The target is a minor tail protein from Actinomycetes: MTPYGAPAAIRHCVVADALTDLTLTELDLAVDTCQRRIIVPGVLRASYPITSPAAGDEARKIVAGRTVIHVMRDVDIWGSYLIWHAEPAMDDQGHLTLQLQGASLESYPYRRKIRADLTYADVDQIEIARQLLTHMAARPEGDMGLALMGGLSGTLRDRTYRASESATYGERLEQLANVIGGFEYMIRTRIDTVTGQRVREWVWATRLGSPGIVRDITQPGVIKSWSYPEDATQAATAWQTRGDTIQDDLSAASEPLMSDVYEDTARLAAGWPLLDRTEDYSSVRRISTLNAHAEQLRDTRSGSVSIPRITVHFDDAFSIDPNYLGDTARFTLVNDWFPLSPSGAPTFSRAWRIVGMDIKPPTSDDGEERAELIFEEA

The starting design is a minibinder of 70 residues: MLHQVNHEKFRIVAWDYSPEEINKALSEYLEKKEENDGLSEEEEQDLLIMALMKYSKKPGRIRLYPSSSS

Folding the sequences together gives this model.
Amino acid sequence: MTPYGAPAAIRHCVVADALTDLTLTELDLAVDTCQRRIIVPGVLRASYPITSPAAGDEARKIVAGRTVIHVMRDVDIWGSYLIWHAEPAMDDQGHLTLQLQGASLESYPYRRKIRADLTYADVDQIEIARQLLTHMAARPEGDMGLALMGGLSGTLRDRTYRASESATYGERLEQLANVIGGFEYMIRTRIDTVTGQRVREWVWATRLGSPGIVRDITQPGVIKSWSYPEDATQAATAWQTRGDTIQDDLSAASEPLMSDVYEDTARLAAGWPLLDRTEDYSSVRRISTLNAHAEQLRDTRSGSVSIPRITVHFDDAFSIDPNYLGDTARFTLVNDWFPLSPSGAPTFSRAWRIVGMDIKPPTSDDGEERAELIFEEA
Amino acid sequence: MLHQVNHEKFRIVAWDYSPEEINKALSEYLEKKEENDGLSEEEEQDLLIMALMKYSKKPGRIRLYPSSSS
């Protein structure tokens, strides 16, 4: 490895007070992981070498539970992370580092309990979300300064949130957002171009991102690596479910309830072998429920989804801003497994929605900024 | 990583859930549905999402979609 602080892989970061967002210092951190995801808090893992007394003075300004780190890309903030773990450590070579872990601002509502009964009847789901966030921020010590995006989805909900359930604002937001016809949200930090001040924005849409396919991403090109699994380890052509152990007769042996076996006759007719699965639902006490579920598992061919793993390279000509997730991109692969057709057209061109990114700054070893993309089906 | 489970009226998409976590949640959900007649579709969704969140060992994403099967 080159001397500490030498390669372009190091990220400039702004260290700020979590409540006030007042800048405490600016540091160059070795950022191992900088994640952003729709709804879900993204992870930050980073380190800071402490090679002088001055570096120690700067590093001590980071206080777990009280500090936000803004990870910069040029003049933009690609992520703002509450630091939940700060660990100074010296290795057996005498190298002193501060190890840092944090989670993006979406994590804060998961650290706040709803301590009142809240009732919403016939209220737009977005207004419920804003009222939850406003309730969270009622005291100055709970106010992260979020600017709440206005507007309404047009979808009305009924909700009662009881204090006795001891749920967090994060949990209720996630629950509310993820029903059918729900919404998506992120927290973005932007720099106001007039004032130069950071603005923390809670933004929403029924579906974040632009409609349609907005990017074409090809090999050869910015795709650094990929894999695309075909996986039948969870495949089945015969399904059964197993339920609770029911004992109605004091003399009888206890045995679990079992559904009928439901065969995937179309797959068997197409030449698949028998592949059996039994799924355990130990709390279910009715055969009719077990039968319905086993039939559903067969009909929908339940199992894992084949999703590619794709890592892209970022440079001056190409990058994806992790504040604006939700776009669908078309991926075209050309290689010995996915050759061109005889007419010269690609044989693999598929679209996936990008719902997250694990951004790794360049390291001295590879020198390239890259991101592993997180997908859902288009 | 990513799991998709189709169940009745819903397609469940879950990131960072294990199959065991999903099965425990579905077991609890099916039990509560068995015990409660007359739940609205939205109430069923709330129960399912709550059960999934209860059995999650770390933050993960859940998304519900209408089932595509006829």
């Amino acid at each position: 490895m080159t001397p500490y602080g030498a390669p372009a892989a190091i990220r400039h970061c702004v260290v700020a007070d979590a409540l006030t967002d007042l800048t405490l210092t600016e540091l160059d951190l070795a950022v191992d992981t900088c994640q952003r995801r729709i709804i879900v808090p993204g992870v930050l893992r980073a380190s800071y070498p402490i090679t002088s007394p001055a570096a120690g003075d700067e590093a001590r300004k980071i206080v777990a539970g009280r500090t936000v780190i803004h990870v910069m890309r040029d003049v933009d903030i690609w992520g703002s992370y509450l630091i939940w773990h700060a660990e100074p450590a010296m290795d057996d070579q005498g190298h002193l580092t501060l190890q840092l872990q944090g989670a993006s601002l979406e994590s804060y509502p998961y650290r706040r309990k709803i301590r009142a009964d809240l009732t919403y009847a016939d209220v737009d789901q977005i207004e419920i979300a804003r009222q939850l966030l406003t309730h969270m921020a009622a005291r100055p010590e709970g106010d992260m300064g979020l600017a709440l995006m206005g507007g309404l989805s047009g979808t009305l909900r009924d909700r009662t949130y009881r204090a006795s359930e001891s749920a967090t604002y994060g949990e209720r937001l996630e629950q509310l957002a993820n029903v059918i016809g729900g919404f998506e949200y992120m927290i973005r930090t932007r720099i106001d171009t007039v004032t130069g001040q950071r603005v923390r924005e809670w933004v929403w849409a029924t579906r974040l991102g632009s409609p349609g396919i907005v990017r074409d991403i090809t090999q050869p090109g910015v795709i650094k690596s990929w894999s695309y699994p075909e996986d039948a380890t969870q495949a089945a052509t015969a399904w059964q479910t197993r339920g609770d152990t029911i004992q109605d007769d004091l003399s009888a042996a206890s045995e679990p309830l079992m559904s009928d076996v439901y065969e995937d006759t179309a797959r068997l007719a197409a030449g698949w072998p028998l592949l059996d699965r039994t799924e355990d639902y130990s709390s279910v006490r009715r055969i009719s429920t077990l039968n319905a579920h086993a039939e559903q598992l067969r009909d929908t061919r339940s199992g894992s989804v084949s999703i590619p793993r794709i890592t892209v390279h970022f440079d001056d000509a190409f990058s994806i801003d992790p504040n604006y997730l939700g776009d669908t991109a078309r991926f075209t692969l050309v290689n010995d497994w996915f050759p061109l057709s005889p007419s010269g057209a690609p044989t693999f061109s598929r679209a996936w929605r990008i719902v997250g990114m694990d951004i790794k700054p360049p390291t001295s070893d590879d020198g390239e900024e890259r991101a592993e993309l997180i997908f859902e089906e288009a | 990583m990513l799991h998709q489970v189709n169940h009745e009226k819903f397609r469940i998409v879950a990131w960072d859930y294990s199959p065991e976590e999903i099965n425990k949640a579905l077991s609890e959900y099916l039990e509560k549905k068995e015990e409660n007649d007359g739940l609205s579709e939205e109430e069923e969704q709330d129960l399912l999402i709550m059960a999934l969140m209860k059995y999650s060992k770390k933050p993960g994403r859940i998304r519900l979609y209408p089932s595509s099967s006829s």

The site is broad and mixes target helices, strands and loops. The binder's first strand runs along target residues G303 to I307, and its first helix lies against Y281 and S283. Its second helix spans R157, R159 and the stretch from E171 to I180, while its third strand passes V40 and E184.

All structures here are models, and every verdict on binding is predicted from a modeled interface rather than measured. Each mutant is made from the current lead, the best design up to that point, and compared with it.

## Mutant 1: position 59

Problem: Binder residue P59 sits in a loop. What does P59→W do to predicted binding?

Solution: The mutant is predicted to bind more tightly, and it becomes the current lead. Proline makes no lasting contact with the target. Tryptophan packs against target P41, S107 and Y110, and its backbone hydrogen-bonds to R37. The large ring probably helps by covering surface that proline leaves unused.

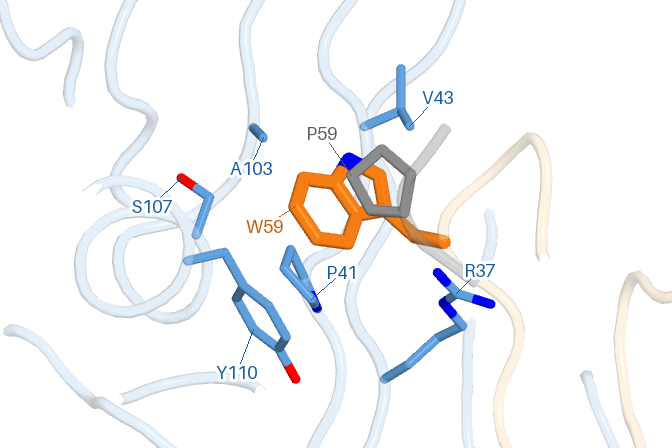
P59→W near target R37, P41, S107 and Y110, with the old side chain in gray, the new one in orange and target residues in blue. Dashes in these pictures mark polar contacts in a single prediction; the text counts only contacts that most of the models share.

## Mutant 2: position 59

Problem: Isoleucine is also hydrophobic, but smaller and branched. How does W59→I fare?

Solution: Computed binding goes down sharply, so W59 stays. Isoleucine touches target V40 and P41, but the contacts with S107 and Y110 disappear, as does the backbone hydrogen bond to R37. Hydrophobicity alone seems insufficient, and the reach and flat face of tryptophan likely matter.

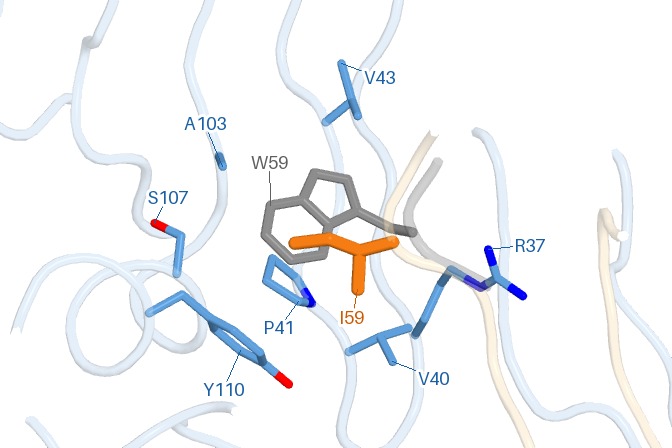
W59→I beside target V40, P41, S107 and Y110.

## Mutant 3: position 61

Problem: R61→F trades a positive charge for an aromatic ring in the binder's third strand. What follows?

Solution: Predicted affinity hardly moves, and R61 is kept. Arginine packs on target I38 and V40 and forms a salt bridge with E184, but it also lies near the like charge of R353. Phenylalanine keeps the packing and adds V355. Extra packing and relief from repulsion may offset the lost salt bridge.

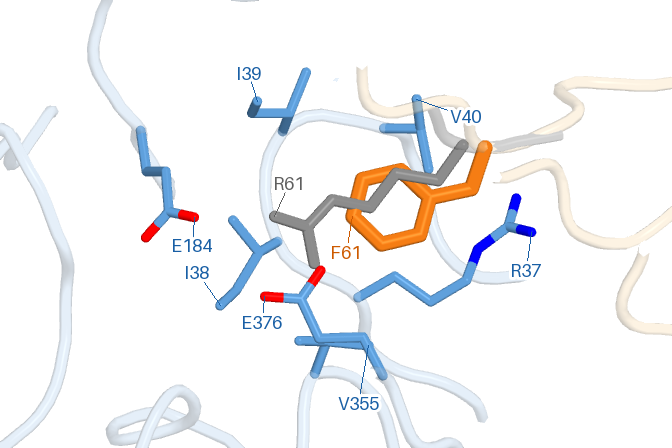
R61→F among target I38, V40, E184 and V355.

## Mutant 4: position 62

Problem: One step along that strand, I62→T keeps a branched shape but adds a hydroxyl. How does the calculation respond?

Solution: The substitution is strongly disfavored, and the lead retains I62. Either residue hydrogen-bonds to target N178 through its backbone, so the local contact does not explain the drop. Elsewhere, binder Q4 stops packing on target V305, and binder R61 on target I38. Isoleucine may help hold the binder in shape.

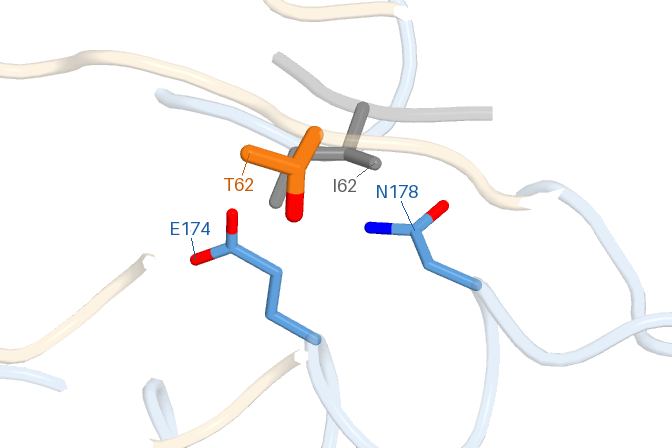
I62→T next to target E174 and N178.

## Mutant 5: position 2

Problem: What comes of enlarging a hydrophobic residue in the binder's first strand, with L2→F?

Solution: The mutant is predicted to bind about as well as the current lead, which keeps L2. Leucine rests on target I307, and phenylalanine reaches F375 as well. Meanwhile binder Q4 loses its packing on target V305. An added contact need not bring a net gain.

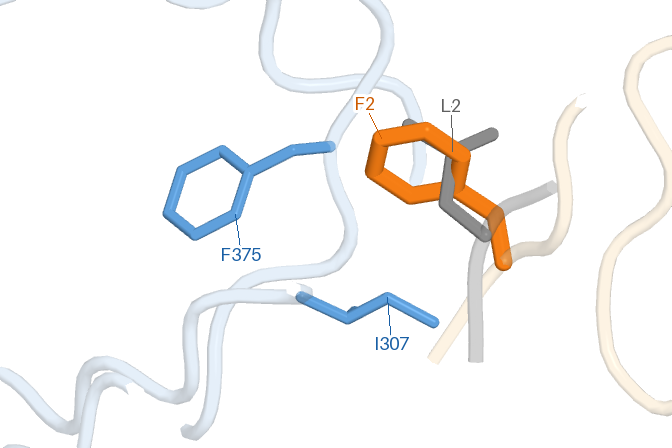
L2→F with target I307 and F375.

## Mutant 6: position 53

Problem: M53→N puts a short amide in the binder's second helix. Which way does computed binding go?

Solution: It goes down, and M53 remains. Methionine lies across target E171, E174 and Q175, whereas asparagine offers only a hydrogen bond to Q175. Binder D46 also loses its hold on that glutamine. Even polar target residues have carbon stretches to pack against, and a long, flexible side chain probably covers them better.

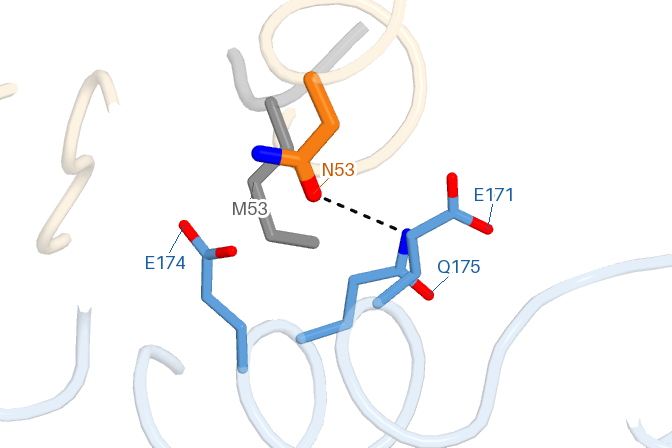
M53→N against target E171, E174 and Q175.

## Mutant 7: position 19

Problem: P19 lies at the start of the binder's first helix. What is the effect of P19→L?

Solution: The calculation is essentially indifferent, so the proline stays. It only grazes target Q234 and R301. Leucine packs on Q234, but binder W59 loses contact with target S107. Position 19 appears peripheral to the interface.

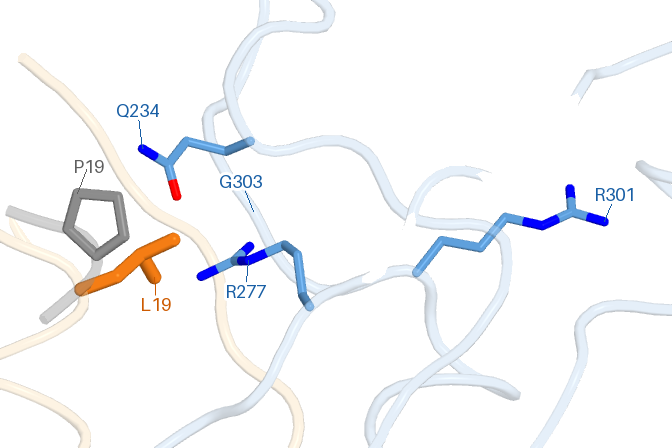
P19→L near target Q234 and R301.

## Mutant 8: position 7

Problem: In the binder's first strand, H7→F exchanges a polar ring for a nonpolar one. What is the outcome?

Solution: This substitution is expected to enhance affinity, and it joins W59 in the current lead. Histidine packs on target Q296, while phenylalanine settles against Y281 and H293. The binder's N6 now packs on target Q296, and its E8 on target H293. A nonpolar ring plausibly suits these aromatic neighbors and is less costly to remove from water.

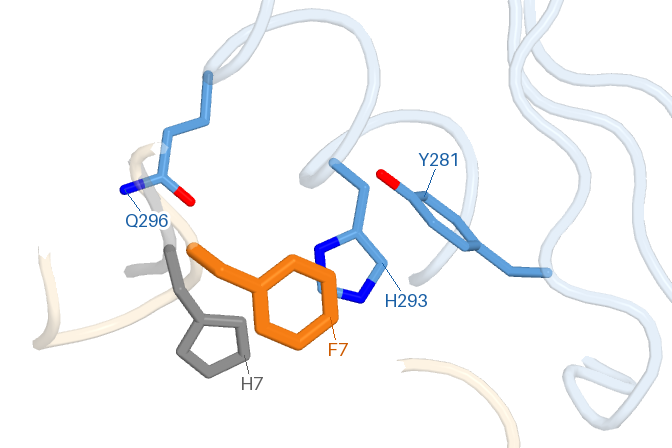
H7→F with target Y281, H293 and Q296, the old binder laid onto the new pose.

## Mutant 9: position 66

Problem: P66→D brings a negative charge to the binder's third strand. Does the prediction change?

Solution: Computed binding is about level, and P66 is retained. Proline packs on target I180, which aspartate merely brushes. That packing seems to contribute little, perhaps because binder F10 and Q45 also cover I180.

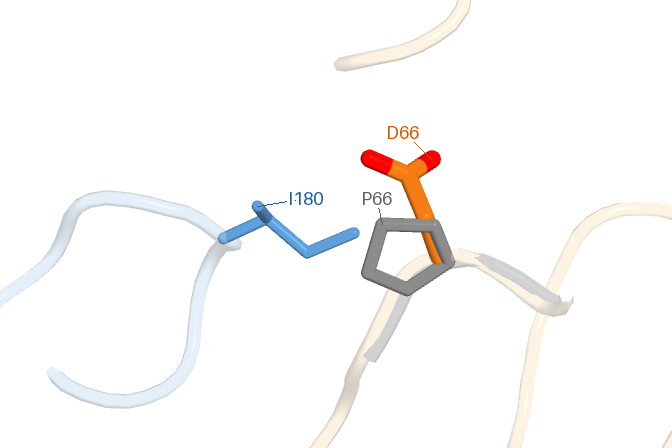
P66→D beside target I180.

## Mutant 10: position 62

Problem: The current lead now carries F7. How does I62→T fare in this setting?

Solution: Again the mutant is predicted to bind far more weakly, and I62 stays. Here isoleucine scarcely touches target E174 and N178, and threonine even gains a backbone hydrogen bond to N178. Farther away, however, binder L2 and Q4 lose their backbone pairing with target V305 and G303. Both threonine mutants loosen contacts of the first strand, which suggests an indirect effect through the binder's fold or placement.

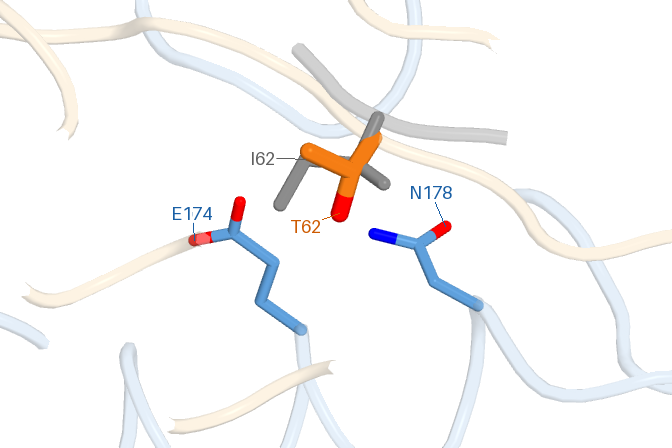
I62→T in the F7 design, with target E174 and N178.

## Mutant 11: position 4

Problem: What happens when Q4→E turns an amide into an acid in the binder's first strand?

Solution: No real change in affinity is expected, and the lead keeps Q4. Glutamate gives up glutamine's hydrogen bond to the backbone of target R301 and its packing on V305. Backbone pairing with G303 survives, and may matter more than the side chain.

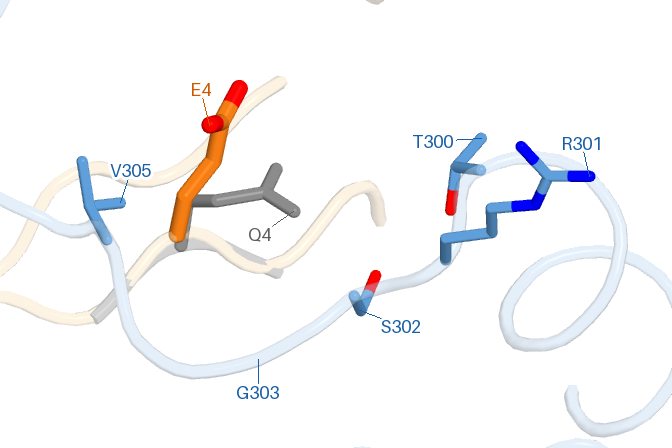
Q4→E along target R301, G303 and V305.

## Mutant 12: position 42

Problem: E42→D shortens a side chain in the binder's second helix while preserving its charge. What does the calculation say?

Solution: The substitution is expected to reduce affinity, so E42 remains. Either acid forms salt bridges with target R157 and R159, but only glutamate also packs against them. Its extra methylene probably allows a closer fit than charge alone provides.

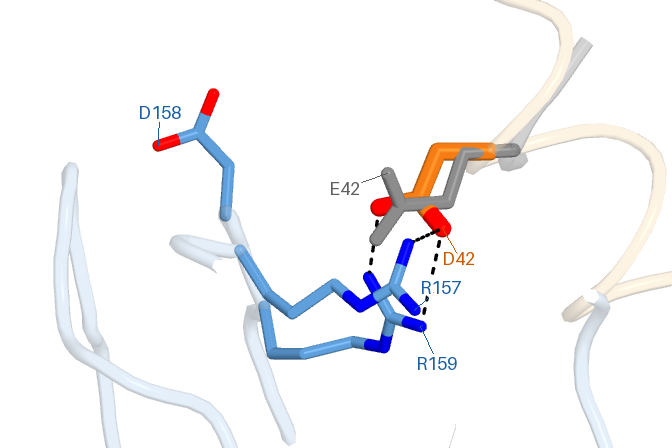
E42→D facing target R157 and R159.

## Mutant 13: position 27

Problem: S27→Q lengthens a polar residue in the binder's first helix. What results?

Solution: Predicted binding is much the same, and S27 stays. Serine packs on target Y281 and hydrogen-bonds with S282 and S283. Glutamine instead packs on D280 and hydrogen-bonds to S282. The two arrangements appear roughly equivalent.

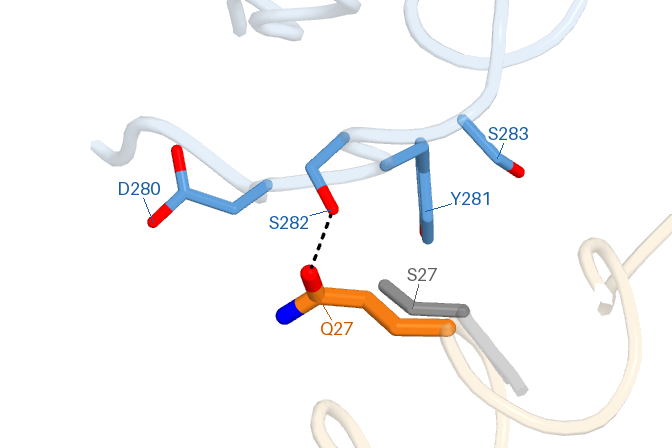
S27→Q by target D280, Y281, S282 and S283.

## Mutant 14: position 45

Problem: Q45→I makes the binder's second helix more hydrophobic. How is that judged?

Solution: The calculation heavily disfavors it, and Q45 is kept. Glutamine packs on target V179 and I180 and hydrogen-bonds to the backbone of I180. Isoleucine retains only V179, and binder E42 stops packing on target R157 and R159. Despite its hydrophobic neighbors, this position seems to need a polar tip that reaches the target's backbone.

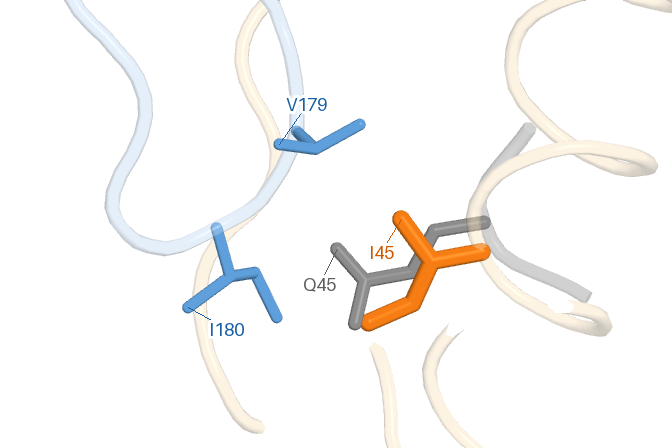
Q45→I against target V179 and I180.

## What the target wants

The best design carries P59→W and H7→F, and it is predicted to bind much more tightly than the start, with a confidently modeled interface: MLHQVNFEKFRIVAWDYSPEEINKALSEYLEKKEENDGLSEEEEQDLLIMALMKYSKKWGRIRLYPSSSS

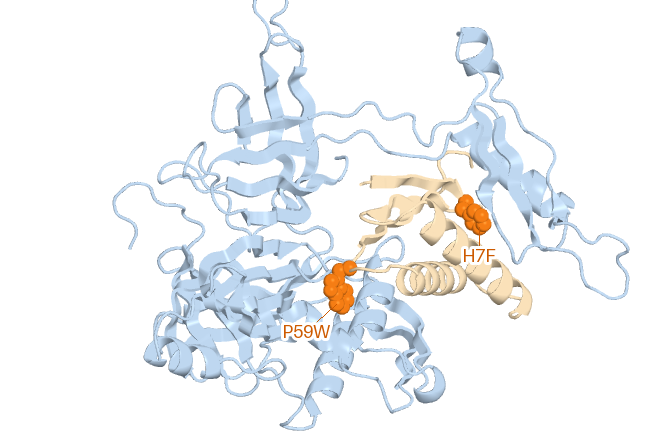
The final complex, with the target in pale blue, the binder in pale orange and the side chains that differ from the start as orange spheres.

The predictions favor aromatic rings at two binder positions: tryptophan at 59, against target P41 and Y110, and phenylalanine at 7, against target Y281 and H293. In the second helix they favor long side chains, with E42 on the target's R157 and R159, Q45 bonded to the backbone of its I180, and M53 across its E171, E174 and Q175. They also favor keeping I62, although it makes little direct contact.

Binder positions 2, 4, 19, 27, 61 and 66 tolerate the substitutions tried, with no clear predicted gain. The calculation argues against shortening the side chains at 42 and 53, putting isoleucine at 45 or 59, and placing threonine at 62.